# A nanobody against a Ruminococcus anti-sigma factor antagonist

A tyrosine projecting from a helix is the landmark of this site on the anti-sigma factor antagonist from Ruminococcus. Aliphatic side chains follow it along the helix, and a nearby loop presents a phenylalanine and exposed backbone. All structures and binding effects described here were computed, not measured.

Target sequence: MIQIKTCGSLTIARLSGELDHHSARMMRTEIDRELSEKHPSRLVLDFSAVTFMDSSGIGLIMGRYKIMNGYGGNIIIAAPPAYIKKVLHLAGIDRLAAITDNFTEKEADDIEQTTPQTT

Starting nanobody: QVQLQESGGGLVQAGGSLRLSCAASGGTSGILSMAWFRQAPGKAREFAAGIILILDTTDYEDSVKGRFTISRDNAKNTMYLQMNSLKPEDTAVYYCAATSGVLVRFKGTSDLFPYWGKGTQVTVSS

Residues are numbered sequentially along each chain, not by an antibody scheme. At the start, the binder's CDR2 residues I52, I54, L55 and T57 lay against the target helix bearing Y83, K86 and V87. In CDR3, V102 and V104 made backbone hydrogen bonds to target M53 and T51, respectively, while T99 and L112 met target F52. Each trial mutated the reference, meaning the best design up to that point.

## Trial 1. I54V/T99N

Modelling placed I54V/T99N far below the starting reference. Shortening binder I54 reduced its packing on target V87 to a glancing approach to V87 and L90, while N99 kept the threonine's contact with target F52. Either mutation could have caused the loss, and neither was kept.

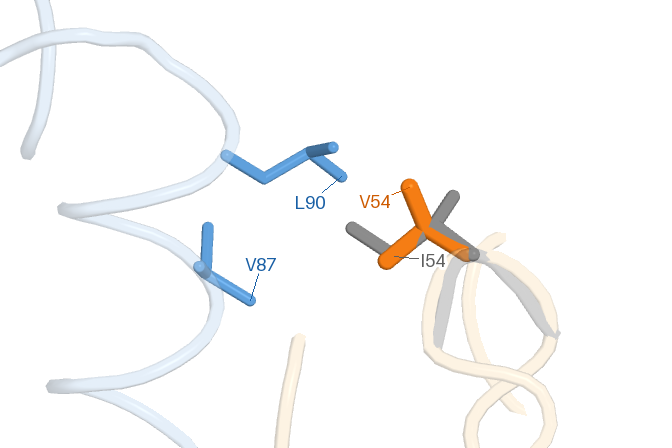
I54V beside target V87 and L90, with the old side chain gray, the new one orange and target residues blue. Each close-up shows one of several predicted models, with close polar atoms joined by dashes; the text counts only contacts that most of the models share.

## Trial 2. V104N

Applied to the reference, V104N was predicted to disfavor binding strongly. The valine had rested on target T51 and P81 and made a backbone hydrogen bond to T51. Asparagine gave these up and leaned on target Y83, from which binder I52 and T57 withdrew. A polar amide probably could not anchor this stretch of CDR3.

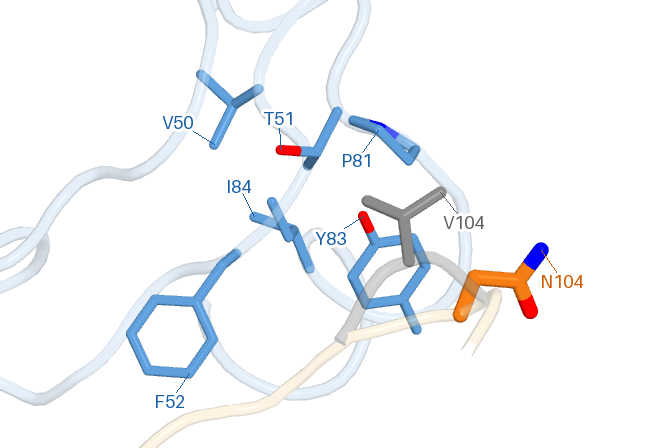
V104N among target T51, P81, Y83 and I84.

## Trial 3. T57A

Carrying T57A, the binder was predicted to bind better, and it became the reference. Alanine preserved the contact with target Y83, and binder I54 gained one with target L90. Removing the threonine's hydroxyl and branching may have let CDR2 settle more comfortably against the helix.

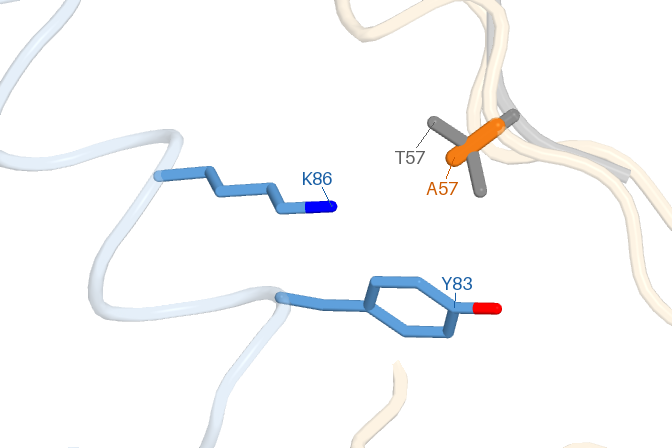
T57A beside target Y83 and K86.

## Trial 4. G101L

The binder bearing G101L was expected to hold the target far less well than the reference. This CDR3 glycine had just brushed target F52, M53 and D54. With leucine, the complex could not be modelled reliably, so crowding or a strained backbone remained only possible explanations.

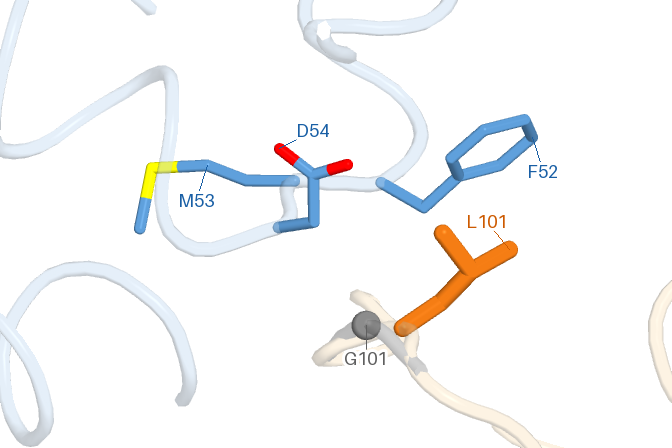
G101L with target F52, M53 and D54.

## Trial 5. G30S

The calculation put G30S about level with the reference, and it was not adopted. Neither glycine nor serine at this CDR1 position touched the target consistently. Elsewhere, binder D111 came near the likewise negative target E18, at no evident net cost.

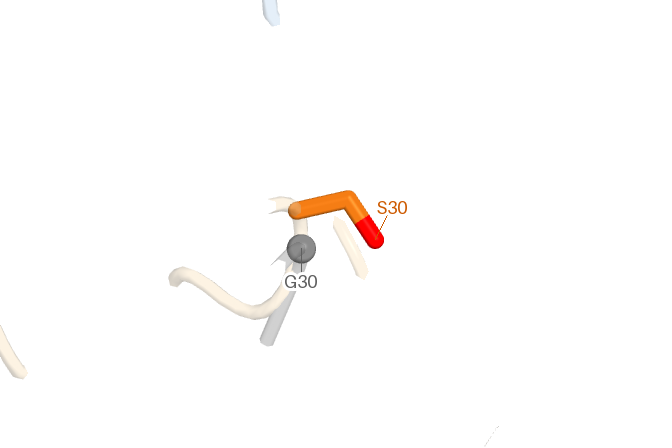
G30S, with no target residue close enough to be drawn.

## Trial 6. L103N

Introduced into the reference, L103N sharply weakened predicted binding. Both side chains only grazed target T51, F52 and Y83, so their contacts did not explain the result. Because this position lay between the binder's two backbone-bonded valines, an effect on CDR3 conformation was plausible.

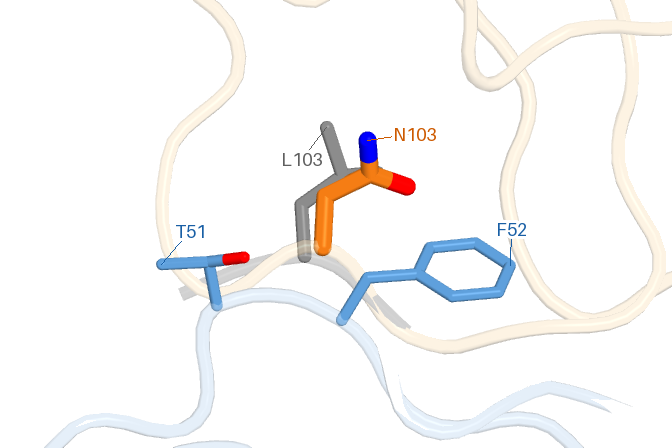
L103N near target T51 and F52.

## Trial 7. G30S/L103P

With G30S/L103P, the binder was computed to bind better, and both mutations joined T57A in the reference. S30 made no stable contact, and P103 touched the target as lightly as leucine had. However, binder I54 picked up packing on target V87, and binder V102 on target I84. Since G30S alone had been neutral, proline was the likely contributor, perhaps because its ring restrained the backbone in a suitable shape.

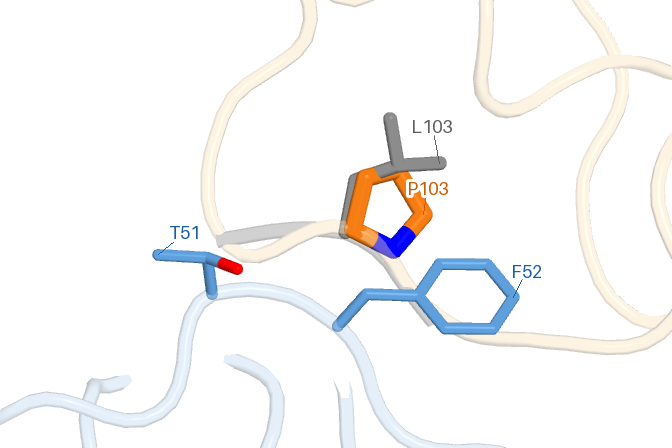
L103P near target T51 and F52.

## Trial 8. G101F/L112V

The G101F/L112V binder was predicted to adhere far more weakly than the reference. Phenylalanine spread over target D20, F52, M53 and D54, but V112 kept only F52 of the leucine's two target partners, losing E18. Binder V102 also left target I84. The added aromatic contact did not yield a better fit, although the two mutations' effects could not be separated.

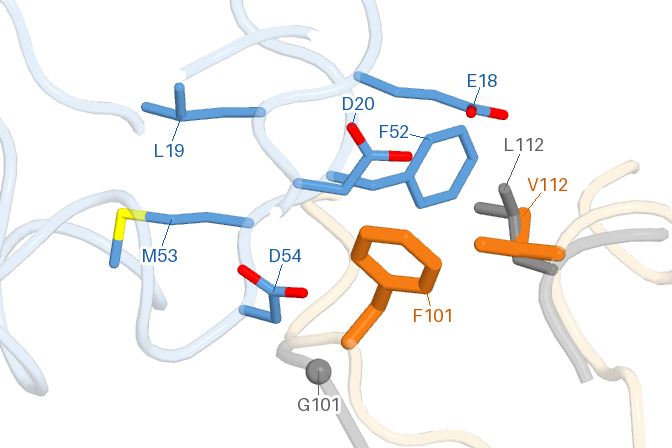
G101F/L112V with target E18, D20, F52, M53 and D54.

## Trial 9. L112R

Modelling ranked L112R below the reference. Arginine retained the leucine's packing on target E18 and F52, adding a salt bridge to E18 and a hydrogen bond to target T51. These bonds may not have repaid the cost of stripping water from a charged group.

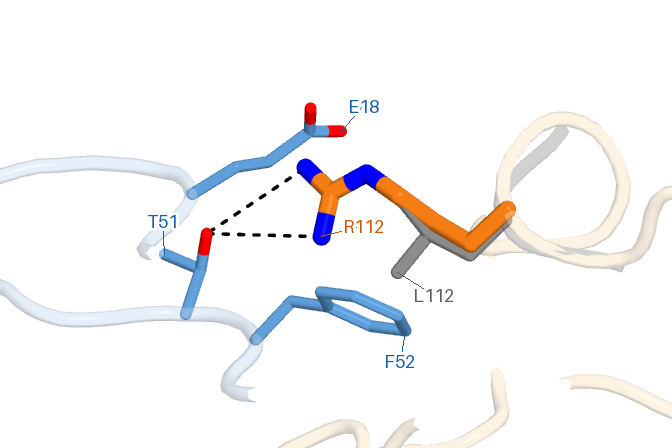
L112R with target E18, T51 and F52.

## Trial 10. S100N

Applied to the reference, S100N was roughly neutral for predicted binding and was not retained. The CDR3 serine had skimmed target D54, and asparagine skimmed both D54 and S55. Either small polar residue seemed acceptable at this margin of the interface.

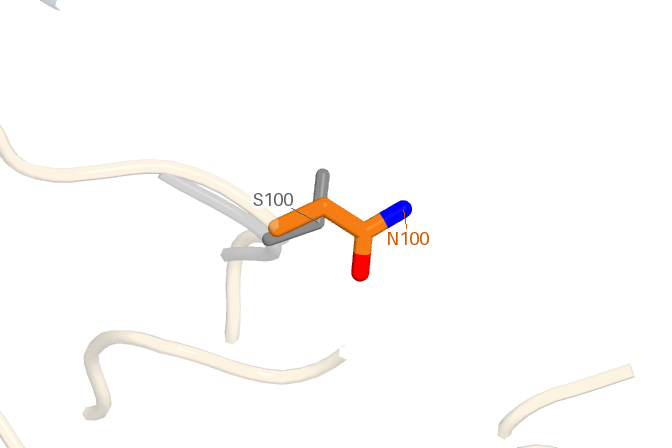
S100N, with no target residue near enough to appear.

## Trial 11. I54F

Carrying I54F, the binder was expected to bind far worse than the reference. Isoleucine had spanned target V87 and L90, whereas phenylalanine rested on L90 alone. Binder V102 also lost target I84 and V87, suggesting that the rigid ring propped the binder away from the helix.

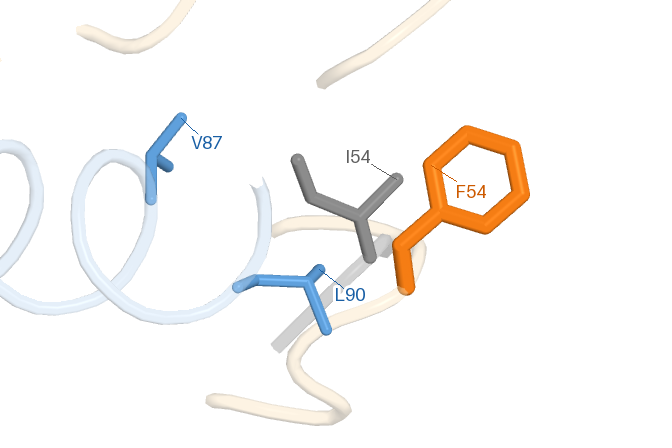
I54F beside target V87 and L90.

## Trial 12. L55M

The binder bearing L55M had a much weaker predicted grip than the reference. Methionine kept target K86 and V87 but exchanged Y83 for L90, and binder I54 slipped off V87. Hydrophobicity alone appeared insufficient here, with branched leucine probably fitting beside the tyrosine better than a flexible, linear chain.

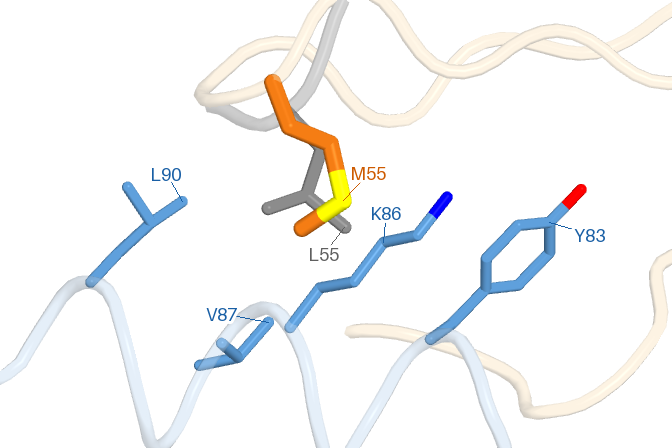
L55M against target Y83, K86, V87 and L90.

## Trial 13. P103I

The calculation placed P103I below the reference. Isoleucine packed against target F52, which proline had only brushed, and binder L55 reached target L90, yet binder V102 lost target I84. This supported the inference that position 103 mattered more for loop shape than for direct contact.

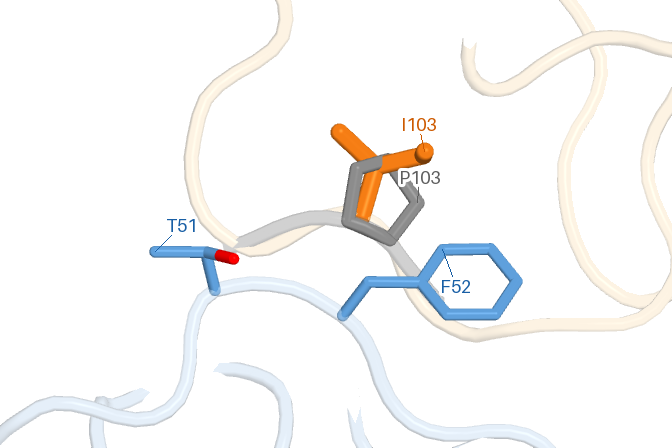
P103I near target T51 and F52.

## Trial 14. V104Q

Introduced into the reference, V104Q strongly disfavored computed binding. Valine had nestled among target T51, P81 and I84, its backbone bonded to T51. The glutamine variant gave no dependable bound structure, but the losses with both amides suggested a preference for a compact nonpolar side chain.

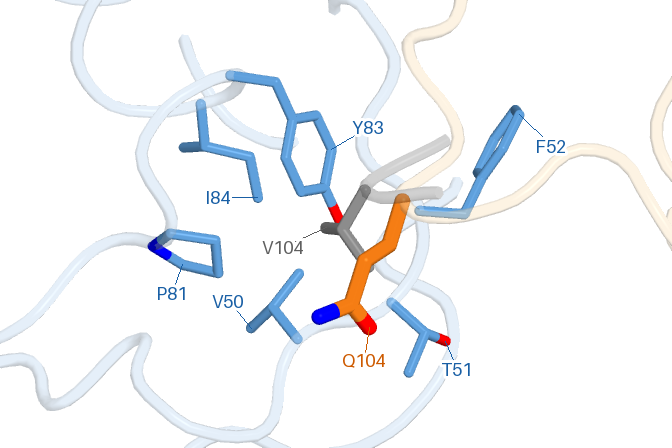
V104Q with target T51, P81, Y83 and I84.

## Trial 15. L55G

With L55G, the binder was predicted to bind much more poorly than the reference. The leucine's packing on target Y83, K86 and V87 gave way to a faint touch on L90. Binder I54 and V102 also lost target V87 and I84, respectively, as though the leucine had helped to seat both loops.

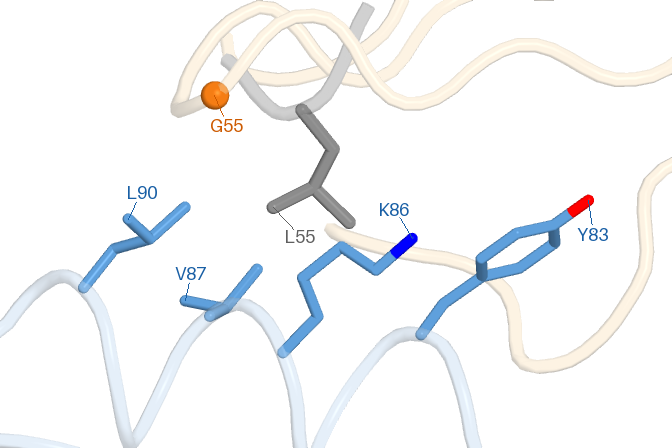
L55G beside target Y83, K86, V87 and L90.

## Trial 16. L55W/S100K

The L55W/S100K binder was expected to stick far less well than the reference. Leucine had fitted against target Y83, K86 and V87, and serine had grazed target D54, but their replacements could not be placed with confidence. An oversized tryptophan would agree with the earlier sensitivity of position 55, although the lysine could also have contributed.

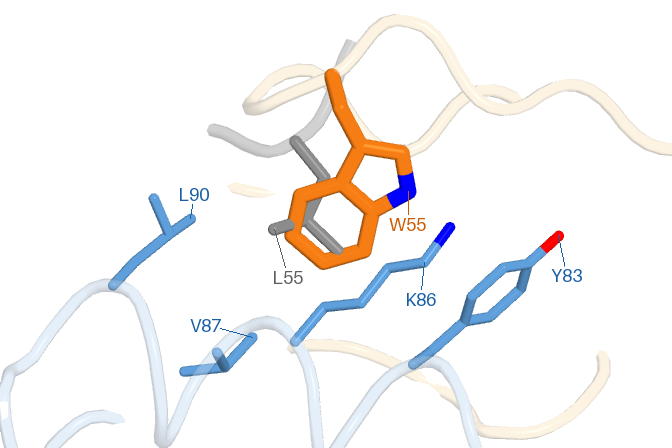
L55W with target Y83, K86, V87 and L90.

## Trial 17. I52W

Modelling put I52W far below the reference. Tryptophan still met target Y83, and binder P103 gained contact with target F52, but binder I54 and V104 parted from target V87 and I84, respectively. The bulky indole seemed to keep its own contact by displacing other parts of the binder.

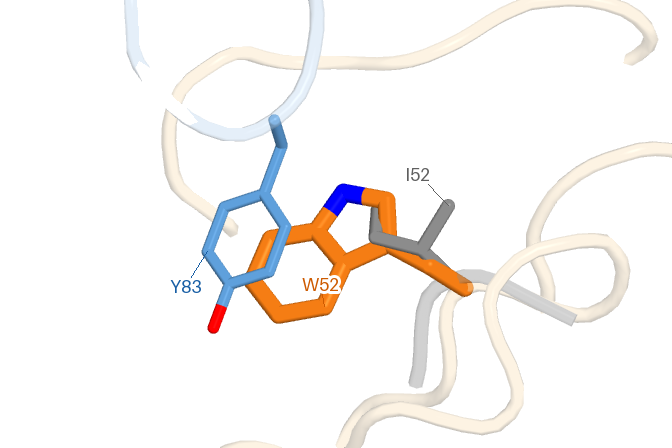
I52W beside target Y83.

## Trial 18. I54V/D59E

Applied together, I54V/D59E left predicted binding about the same, and the reference stood. Valine kept target L90 but lost V87, and binder V102 lost target I84. In CDR2, the longer E59 formed a hydrogen bond to target Y83, which aspartate had scarcely reached. That bond may have offset poorer packing, or I54V may simply have cost little.

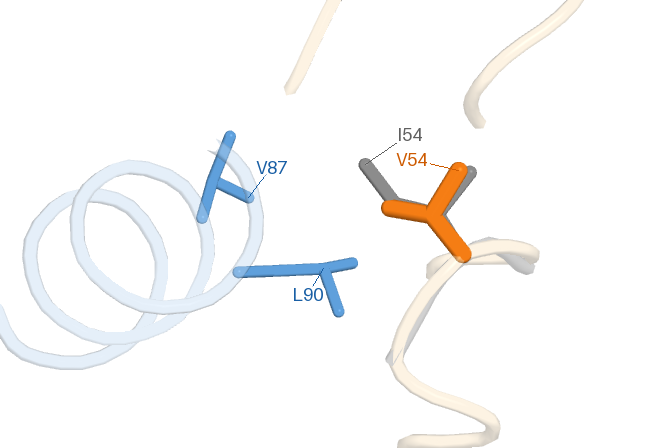
I54V beside target V87 and L90.

## The final design and the target's preferences

The best design carried G30S/T57A/L103P. It was predicted to bind far better than the starting nanobody, and its interface was modelled with confidence.

Final sequence: QVQLQESGGGLVQAGGSLRLSCAASGGTSSILSMAWFRQAPGKAREFAAGIILILDATDYEDSVKGRFTISRDNAKNTMYLQMNSLKPEDTAVYYCAATSGVPVRFKGTSDLFPYWGKGTQVTVSS

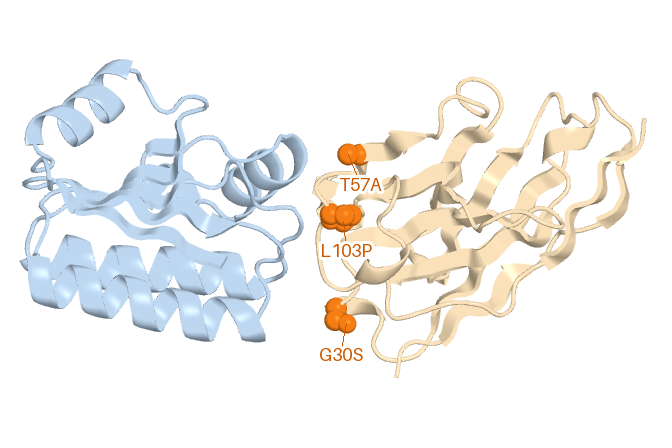
The final complex, with the target pale blue, the binder pale orange and the side chains changed by G30S/T57A/L103P as orange spheres.

The predictions favored closely fitted aliphatic side chains along the target helix from Y83 to L90: isoleucine at binder positions 52 and 54, leucine at 55 and a small alanine at 57. Along the target loop, they favored binder V102 and V104, bonded through the backbone to target M53 and T51, with proline between them and glycine just before. Binder T99 and L112 covered target F52, and leucine at 112 was preferred even to a salt-bridging arginine.

The changes to avoid, by the same predictions, were large aromatics at binder positions 52 and 54, reshaping or removing the leucine at 55, bulk at 101, asparagine at 103 and either amide at 104. An extra contact was generally a poor trade when it disturbed packing elsewhere on the helix.